# Side-chain swaps in a minibinder against a CheW-like protein

## The starting interface

The starting design is a 63-residue minibinder that sets its first helix and second strand against a bacterial CheW-like domain-containing protein.

Target: MKALLFSLGEELLGIPIEEVRVLVRIKELEHLPRQPKWIKGIIKHREKVYPVVSLSSILVLEEPEKLIGLVPYRDLPFILGIGNILGIFDIELRAERMDLLPSEYMLGIGEHEGKLVLILNIEKLLEKRRLKRLEKISKRK

Starting binder: MSRFILRVRVKSPGLALDIVQFLFEQGVDAVELDSNDDYAIKFSAPSEAEYRRYKRAVRERQQ

This is the structural model for those sequences.
């Protein structure tokens, strides 16, 4: 499968390229007071306001030095903040590792240049309660 | 709203990302990806002058 590969600290992650609509530059985020740490702020994209979700905070990984925004192909109420993009690569998922996945948000485990790659499912990344919070933020404007 | 859309085919996955990062440095705010068209990328420019500048710069970077 073709996936967008990126790193968070020493962890190598991927998202299927068909789930990626747009990559957006993040220069400045408008901070929202009294929001959890996994919400980095808001950004305006195509006349709509979106909360930016910190993937590093969700996965409890090292925070990237520079954020890049990932707009999902599906109409989700957020932009995903990622970092250190490596590129778009063909990744073969290891079938025998599919039953070892720690959570629903992982599609599978692949390999890139001798390193394991965790392939994520953006639609399952956040539970319903968190999605409802993000919807409220996006609809307030 | 911008009316100048540039669609560029890139030679490789690594070059596609390199071009995206370069465009961000040039002031492009968003780049669309097309998984169905051999690493095609799409982005807009706010004026004809910037459209021509981006087009030239992308062509040269793929050299």
């Amino acid at each position: 499968m073709k996936a967008l590969l990126f790193s968070l600290g020493e962890e190598l992650l991927g998202i299927p390229i068909e789930e990626v609509r747009v990559l957006v530059r993040i220069k400045e985020l408008e901070h929202l007071p009294r929001q959890p740490k996994w919400i980095k702020g808001i950004i305006k994209h195509r006349e709509k306001v979106y909360p930016v979700v910190s993937l590093s905070s969700i996965l409890v990984l090292e925070e990237p030095e520079k954020l890049i925004g990932l707009v999902p192909y599906r109409d989700l109420p957020f932009i995903l903040g990622i970092g250190n993009i490596l590129g778009i690569f063909d990744i073969e998922l290891r079938a025998e590792r599919m039953d070892l996945l720690p959570s629903e948000y992982m599609l599978g485990i692949g390999e890139h240049e001798g390193k394991l790659v965790l392939i994520l499912n953006i639609e399952k990344l956040l539970e319903k309660r968190r999605l409802k919070r993000l919807e409220k933020i996006s609809k307030r404007k | 709203m911008s009316r100048f859309i540039l669609r560029v085919r890139v030679k490789s996955p690594g070059l596609a990302l390199d071009i995206v990062q370069f465009l961000f440095e040039q002031g492009v705010d968003a780049v669309e990806l097309d998984s169905n068209d051999d690493y095609a990328i799409k982005f807009s420019a706010p004026s004809e002058a910037e459209y021509r500048r981006y087009k030239r710069a992308v062509r040269e970077r793929q050299q």

All structures and effects on binding described here come from computation, not experiment.

The binder's strand pairs with a target strand: Val31 and Leu33 form backbone hydrogen bonds with target Leu23 and Arg21, and Asp29, in the preceding loop, extends the pairing to target Arg25. Binder Glu32 forms a salt bridge with target Arg46. On the binder's helix, Pro13 and Leu17 cover the target stretch from Ile85 to Ile88, while Phe24 rests against target Leu23, Val24, Arg25 and Ile68.

Each step modifies the baseline, the best design up to that point.

## The paired strand and adjacent helix

Step 1 swaps aspartate 29 to tyrosine and valine 31 to methionine. Both original residues bond to the target backbone, and Asp29 also forms a salt bridge with target Arg25. Predicted binding trails that of the baseline, and the variant cannot be placed reliably. Lost charge pairing or crowding along the strand could be responsible.

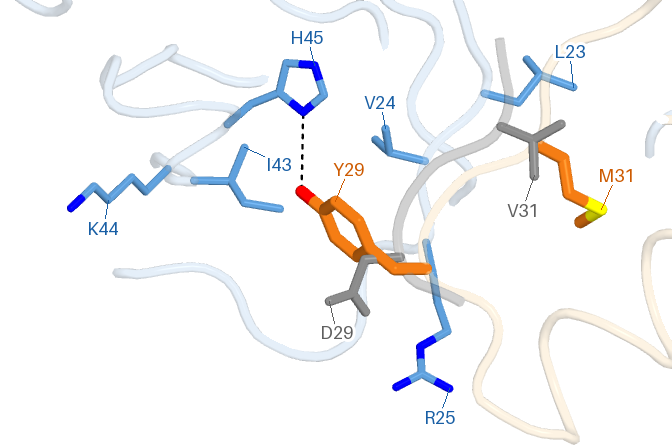
Aspartate 29 to tyrosine and valine 31 to methionine, with old side chains in gray, new ones in orange and target residues, including Leu23, Val24 and Arg25, in blue. Each close-up shows one of several predicted models, with close polar atoms joined by dashes; the text follows the consensus of the predictions, so the two can differ.

Step 2 changes leucine 17 to arginine and glutamate 32 to arginine. Leu17 touches target Ile85, Leu86 and Gly87, and Glu32 meets target Val22 and Arg46. With these swaps, binding is expected to stay about level, so the baseline stands. The arginines retain much of the packing, but the Arg46 salt bridge and the backbone bond of binder Leu33 disappear. New contacts, including a salt bridge from binder Glu25 to target Lys66, may compensate.

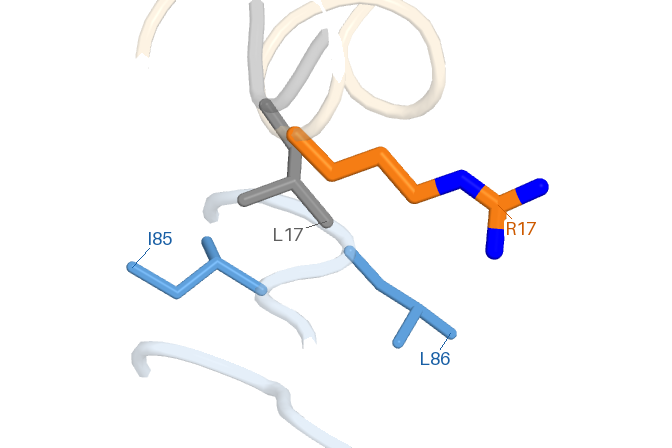
Leucine 17 to arginine beside target Ile85 and Leu86, with the old binder laid onto the new pose.

Step 3 swaps proline 13 to arginine and valine 28 to phenylalanine. Pro13 lies against target Ile88, while Val28 only grazes target Arg25. The pair is predicted to be unfavorable for binding. No dependable bound arrangement emerges, and this step cannot apportion the loss between the swaps.

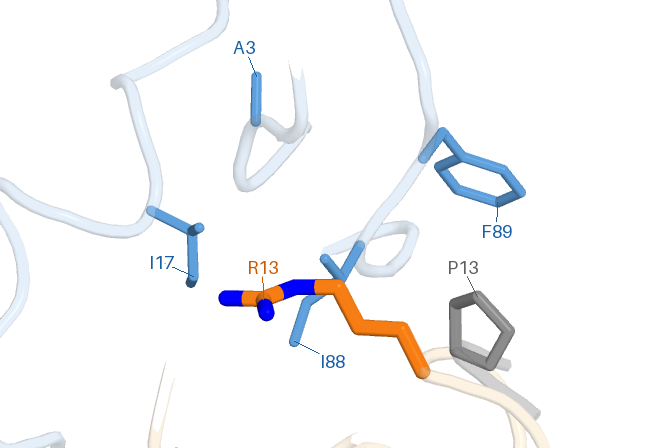
Proline 13 to arginine, overlaid on the earlier pose near target Ile17, Ile88 and Phe89.

Step 4 changes valine 20 to isoleucine and glutamate 32 to proline. Binder Val20 lightly touches target Leu23, and Glu32 contacts target Val22 and Arg46. Modelled binding falls short of the baseline, with the binder's position uncertain. Proline lacks an amide hydrogen and restricts the backbone, so it may distort the pairing strand, although its effect is not isolated.

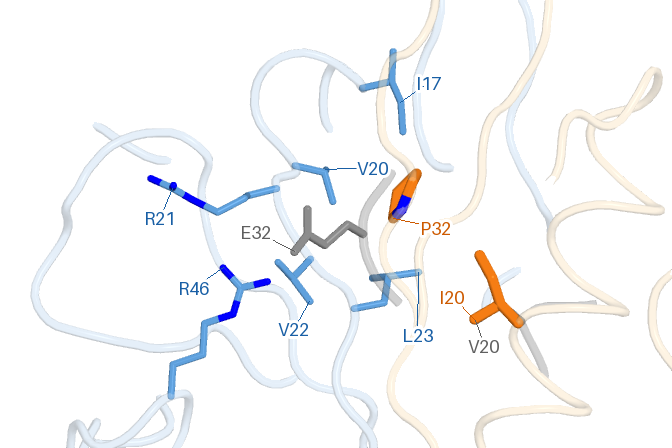
Glutamate 32 to proline and valine 20 to isoleucine, overlaid on the earlier pose near target Val22, Leu23 and Arg46.

Step 5 swaps phenylalanine 24 to glutamate and serine 35 to glutamate. Phe24 covers the patch around target Leu23 and Ile68, and Ser35 brushes target Glu18. Binding is expected to decrease, and the complex is poorly defined. Either swap could be costly: one puts charge on a largely nonpolar patch, and the other brings like charges together.

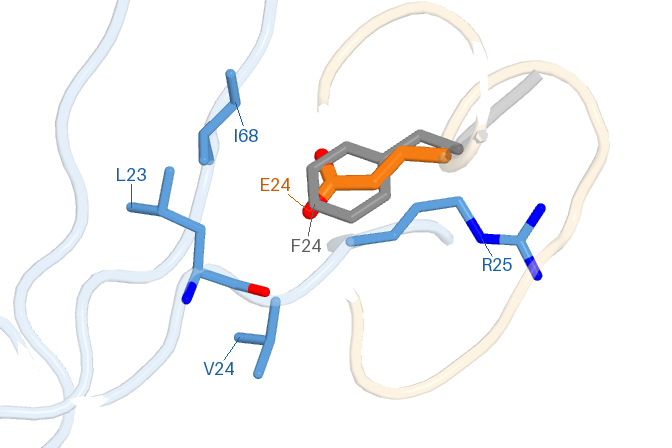
Phenylalanine 24 to glutamate, overlaid on the earlier pose with target Leu23, Val24, Arg25 and Ile68.

## The loops and the patch around target Leu23

Step 6 changes serine 35 to arginine, replacing a loop residue that scarcely reaches target Glu18. The swap is computed to be favorable for binding and enters the baseline. Arg35 lies against target Tyr73. Binder Leu17 gains target Leu4 and Ile88 while leaving Leu86, binder Val20 settles onto target Leu23, and binder Pro13 loosens from Ile88. Longer reach probably helps, and positive charge may suit the neighborhood of Glu18.

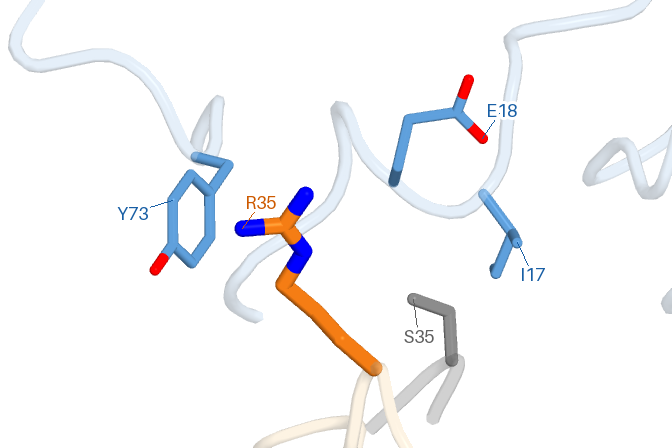
Serine 35 to arginine with target Ile17, Glu18 and Tyr73.

Step 7 swaps phenylalanine 24 to leucine and alanine 40 to serine. Phe24 presses against target Leu23, Val24 and Arg25, whereas Ala40 has no persistent target contact. Predicted binding is weaker than the baseline's. Leu24 only skims the patch, the hydrogen bond to Arg25 is lost, and binder Leu33 leaves target Leu23. A new salt bridge from binder Asp29 to target Lys27 apparently cannot make up for the missing ring.

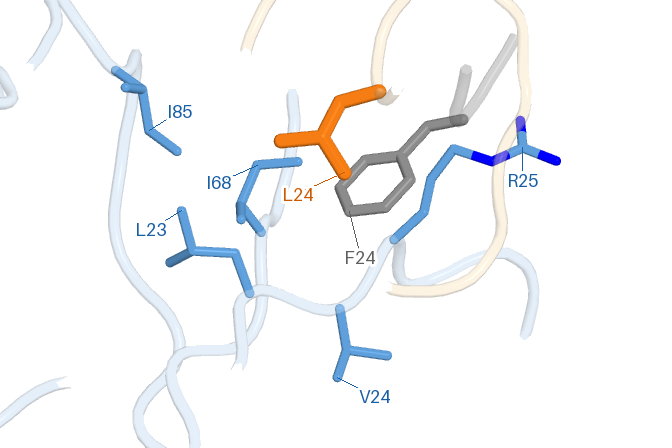
Phenylalanine 24 to leucine with target Leu23, Val24, Arg25, Ile68 and Ile85.

Step 8 changes proline 13 to methionine and arginine 35 to isoleucine. Pro13 now just brushes target Ile88, and Arg35 contacts target Tyr73. Binding is expected to remain level, and neither swap is kept. Met13 reaches Ile88 and Ile35 meets target Ile17 and Glu18, but binder Asp38 loses its salt bridge with target Lys2. The gains and losses plausibly cancel.

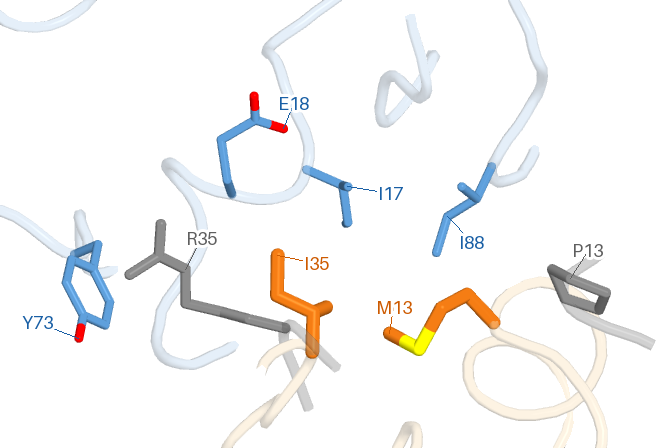
Arginine 35 to isoleucine and proline 13 to methionine with target Ile17, Glu18, Tyr73 and Ile88.

Step 9 swaps glutamine 21 to alanine and phenylalanine 24 to tryptophan. Gln21 makes glancing contact with target Ile68 and Ile85, and Phe24 spans target Leu23 to Arg25. The combination is predicted to be neutral for binding and is not retained. Trp24 preserves the old contacts and adds Ile68, while Ala21 has no steady partner. The patch seems to accept another aromatic ring.

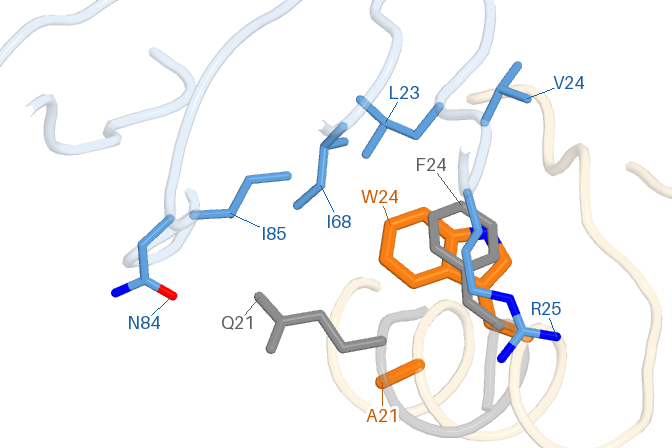
Phenylalanine 24 to tryptophan and glutamine 21 to alanine near target Leu23, Arg25, Ile68 and Ile85.

Step 10 changes phenylalanine 24 to leucine alone, at the same contact with target Leu23, Val24 and Arg25. Computed binding trails that of the baseline, this time without a reliable placement. Leucine is thus sufficient for a loss without the serine of step 7, probably because it cannot match a ring's broad face.

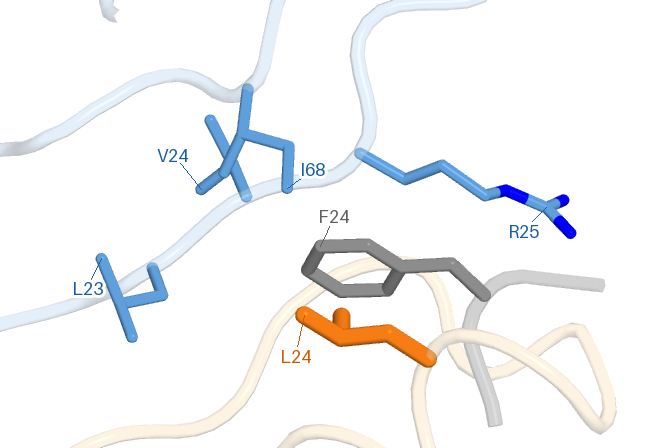
Phenylalanine 24 to leucine beside target Leu23, Val24, Arg25 and Ile68.

Step 11 swaps valine 28 to phenylalanine, at a loop position in marginal contact with target Arg25. Binding is expected to drop sharply, and no trustworthy complex results. So slight a contact does not explain the loss. The larger side chain might disturb the loop leading into the binder's pairing strand.

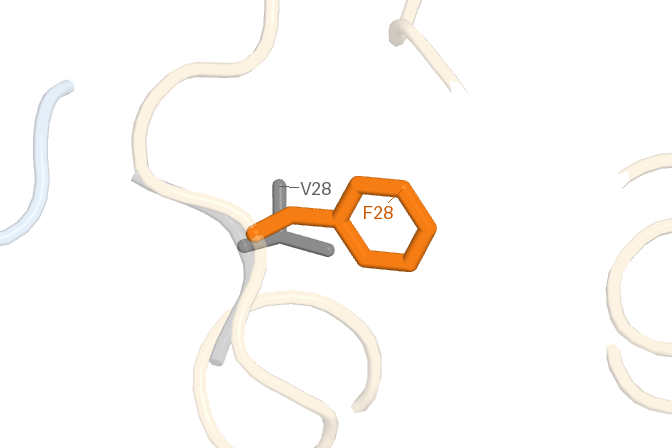
Valine 28 to phenylalanine, with no target residue near enough to be drawn.

Step 12 changes glutamate 32 to arginine and arginine 35 to alanine. Glu32 engages target Val22 and Arg46, and Arg35 rests on target Tyr73. The pair is modelled as unfavorable for binding. Arg32 keeps Val22 but loses the salt bridge, Ala35 touches target Ile17 instead of Tyr73, and binder Val20 and Leu33 lose packing. Because step 2 tolerates Arg32, its cost may depend on the accompanying swap.

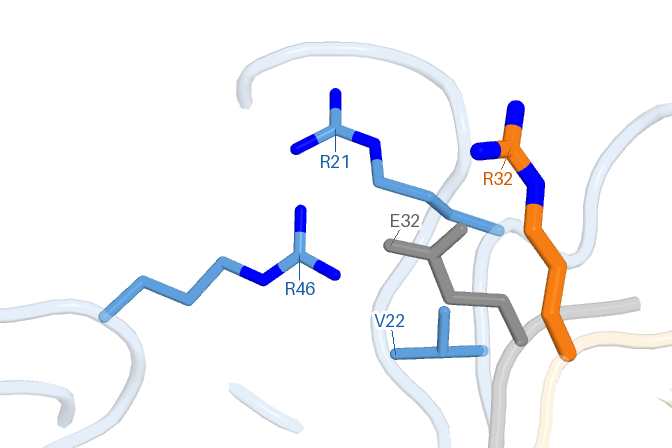
Glutamate 32 to arginine with target Arg21, Val22 and Arg46.

Step 13 swaps phenylalanine 24 to leucine and aspartate 38 to glycine. Phe24 occupies the target's Leu23 patch, and Asp38 forms a salt bridge with target Lys2. Predicted binding falls far below the baseline, with no well-defined pose. The loss exceeds that of Leu24 alone, suggesting an added cost from glycine, perhaps through lost charge or a more flexible loop.

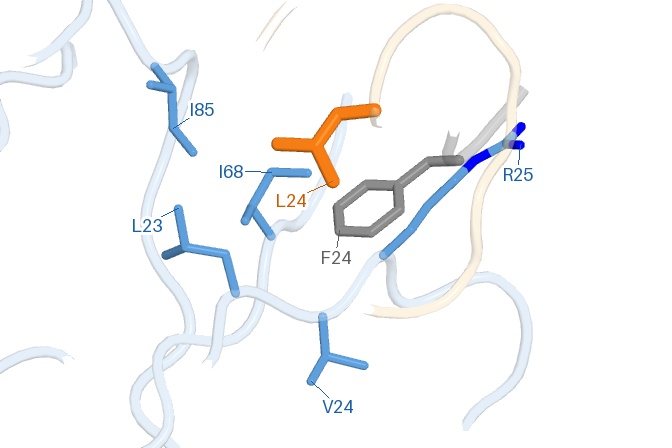
Phenylalanine 24 to leucine near target Leu23, Val24, Arg25, Ile68 and Ile85.

## The helix face and the middle of the strand

Step 14 changes proline 13 to aspartate and glycine 14 to glutamine. Pro13 grazes target Ile88, and Gly14 has no consistent contact. With both swaps, binding is expected to increase, and the variant becomes the baseline. Asp13 lies against Ile88 and takes over the salt bridge to target Lys2 from binder Asp38. Gln14 brushes target Gly87 and Ile88, while binder Arg35 leaves target Tyr73. The relocated charge pair may help, as may replacing glycine with a better helix former.

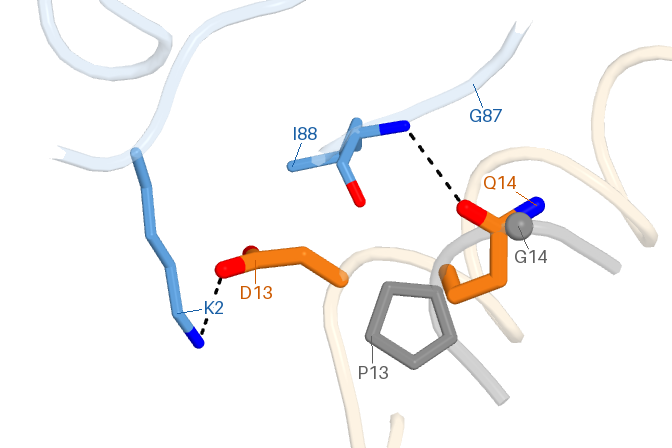
Proline 13 to aspartate and glycine 14 to glutamine with target Lys2, Gly87 and Ile88.

Step 15 swaps valine 31 to tyrosine, where the binder's backbone pairs with target Leu23. The swap is predicted to be strongly unfavorable for binding, and the binder's placement is uncertain. Together with step 1, this suggests that compact, strand-favoring valine fits here better than a longer side chain.

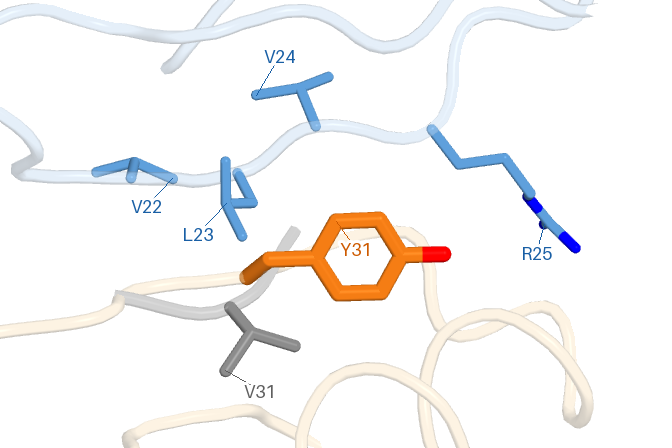
Valine 31 to tyrosine, overlaid on the earlier pose with target Val22, Leu23, Val24 and Arg25.

Step 16 changes glutamate 32 to methionine. In this baseline, Glu32 lies against target Arg21 and Val22. Modelled binding lags far behind the baseline, and no reliable contacts can be assigned. A nonpolar side chain probably suits the charged surroundings of target Arg21 and Arg46 poorly.

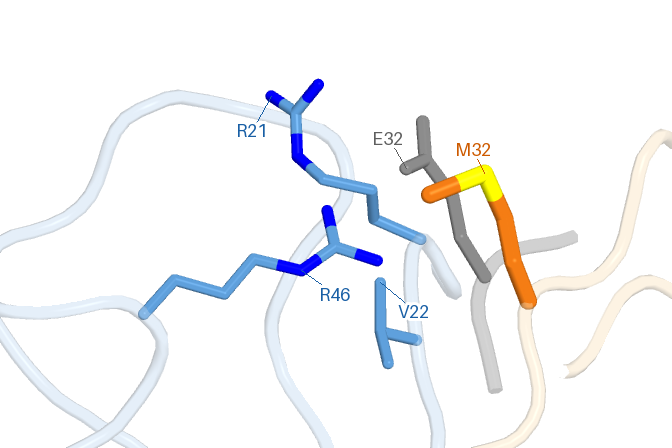
Glutamate 32 to methionine with target Arg21, Val22 and Arg46.

Step 17 swaps valine 20 to leucine and glutamine 21 to leucine. Binder Val20 contacts target Leu23, while Gln21 hardly reaches target Ile85. Binding is expected to rise substantially, and both swaps are kept. The binder shifts, with Leu20 holding Leu23 and Leu21 covering target Ile85 and Gly87. Binder Asp13 trades target Lys2 and Ile88 for Ile17, binder Gln14 meets Lys2, and binder Leu17 moves from target Gly87 to Ile17. A more continuous hydrophobic helix face is the likely reason, though neither leucine can be credited separately.

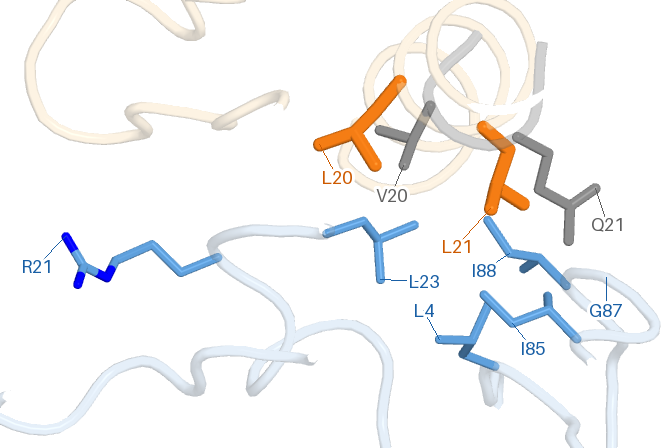
Glutamine 21 to leucine and valine 20 to leucine near target Leu23, Ile85 and Gly87, with the old binder laid onto the new pose.

## The assembled interface

The best design comes from step 17 and carries Asp13, Gln14, Leu20, Leu21 and Arg35. Its predicted binding far surpasses that of the starting design, and its interface is modelled with confidence.

Final binder: MSRFILRVRVKSDQLALDILLFLFEQGVDAVELDRNDDYAIKFSAPSEAEYRRYKRAVRERQQ

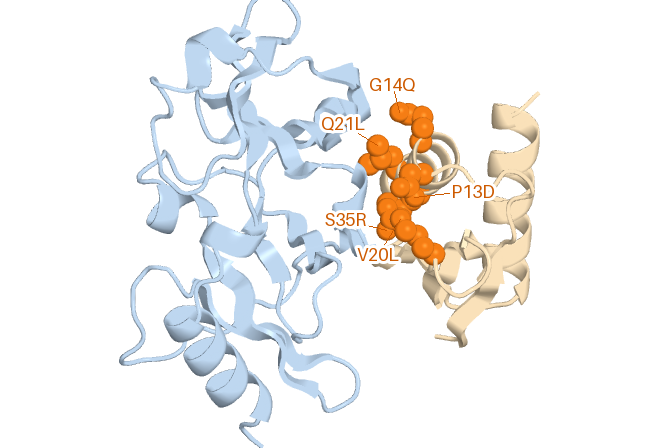
The final complex, with the target in pale blue, the binder in pale orange and side chains that differ from the start as orange spheres.

The predictions favor a binder that pairs its backbone with target Arg25, Leu23 and Arg21 through positions 29, 31 and 33. Valine suits position 31, and acidic residues complement the nearby positive charges: in the final model, Asp29 pairs with target Lys27 and Glu32 with target Arg21.

On the helix, they favor an aromatic ring at 24 and leucines at 17, 20 and 21, which cover target Ile17, Val20, Leu23, Ile85 and Gly87. Aspartate and glutamine are favored together at 13 and 14, although Asp13 ends up near the like charge of target Glu18. At 35, arginine reaches target Tyr73 and hydrogen bonds to the backbone of target Ile17 and Val20.

The clearest choices to avoid are leucine at 24, bulky aromatics at 28 or 31, and methionine at 32. Proline at 32, glutamate at 24 or 35, and glycine at 38 also look unfavorable, though each appears only alongside another swap.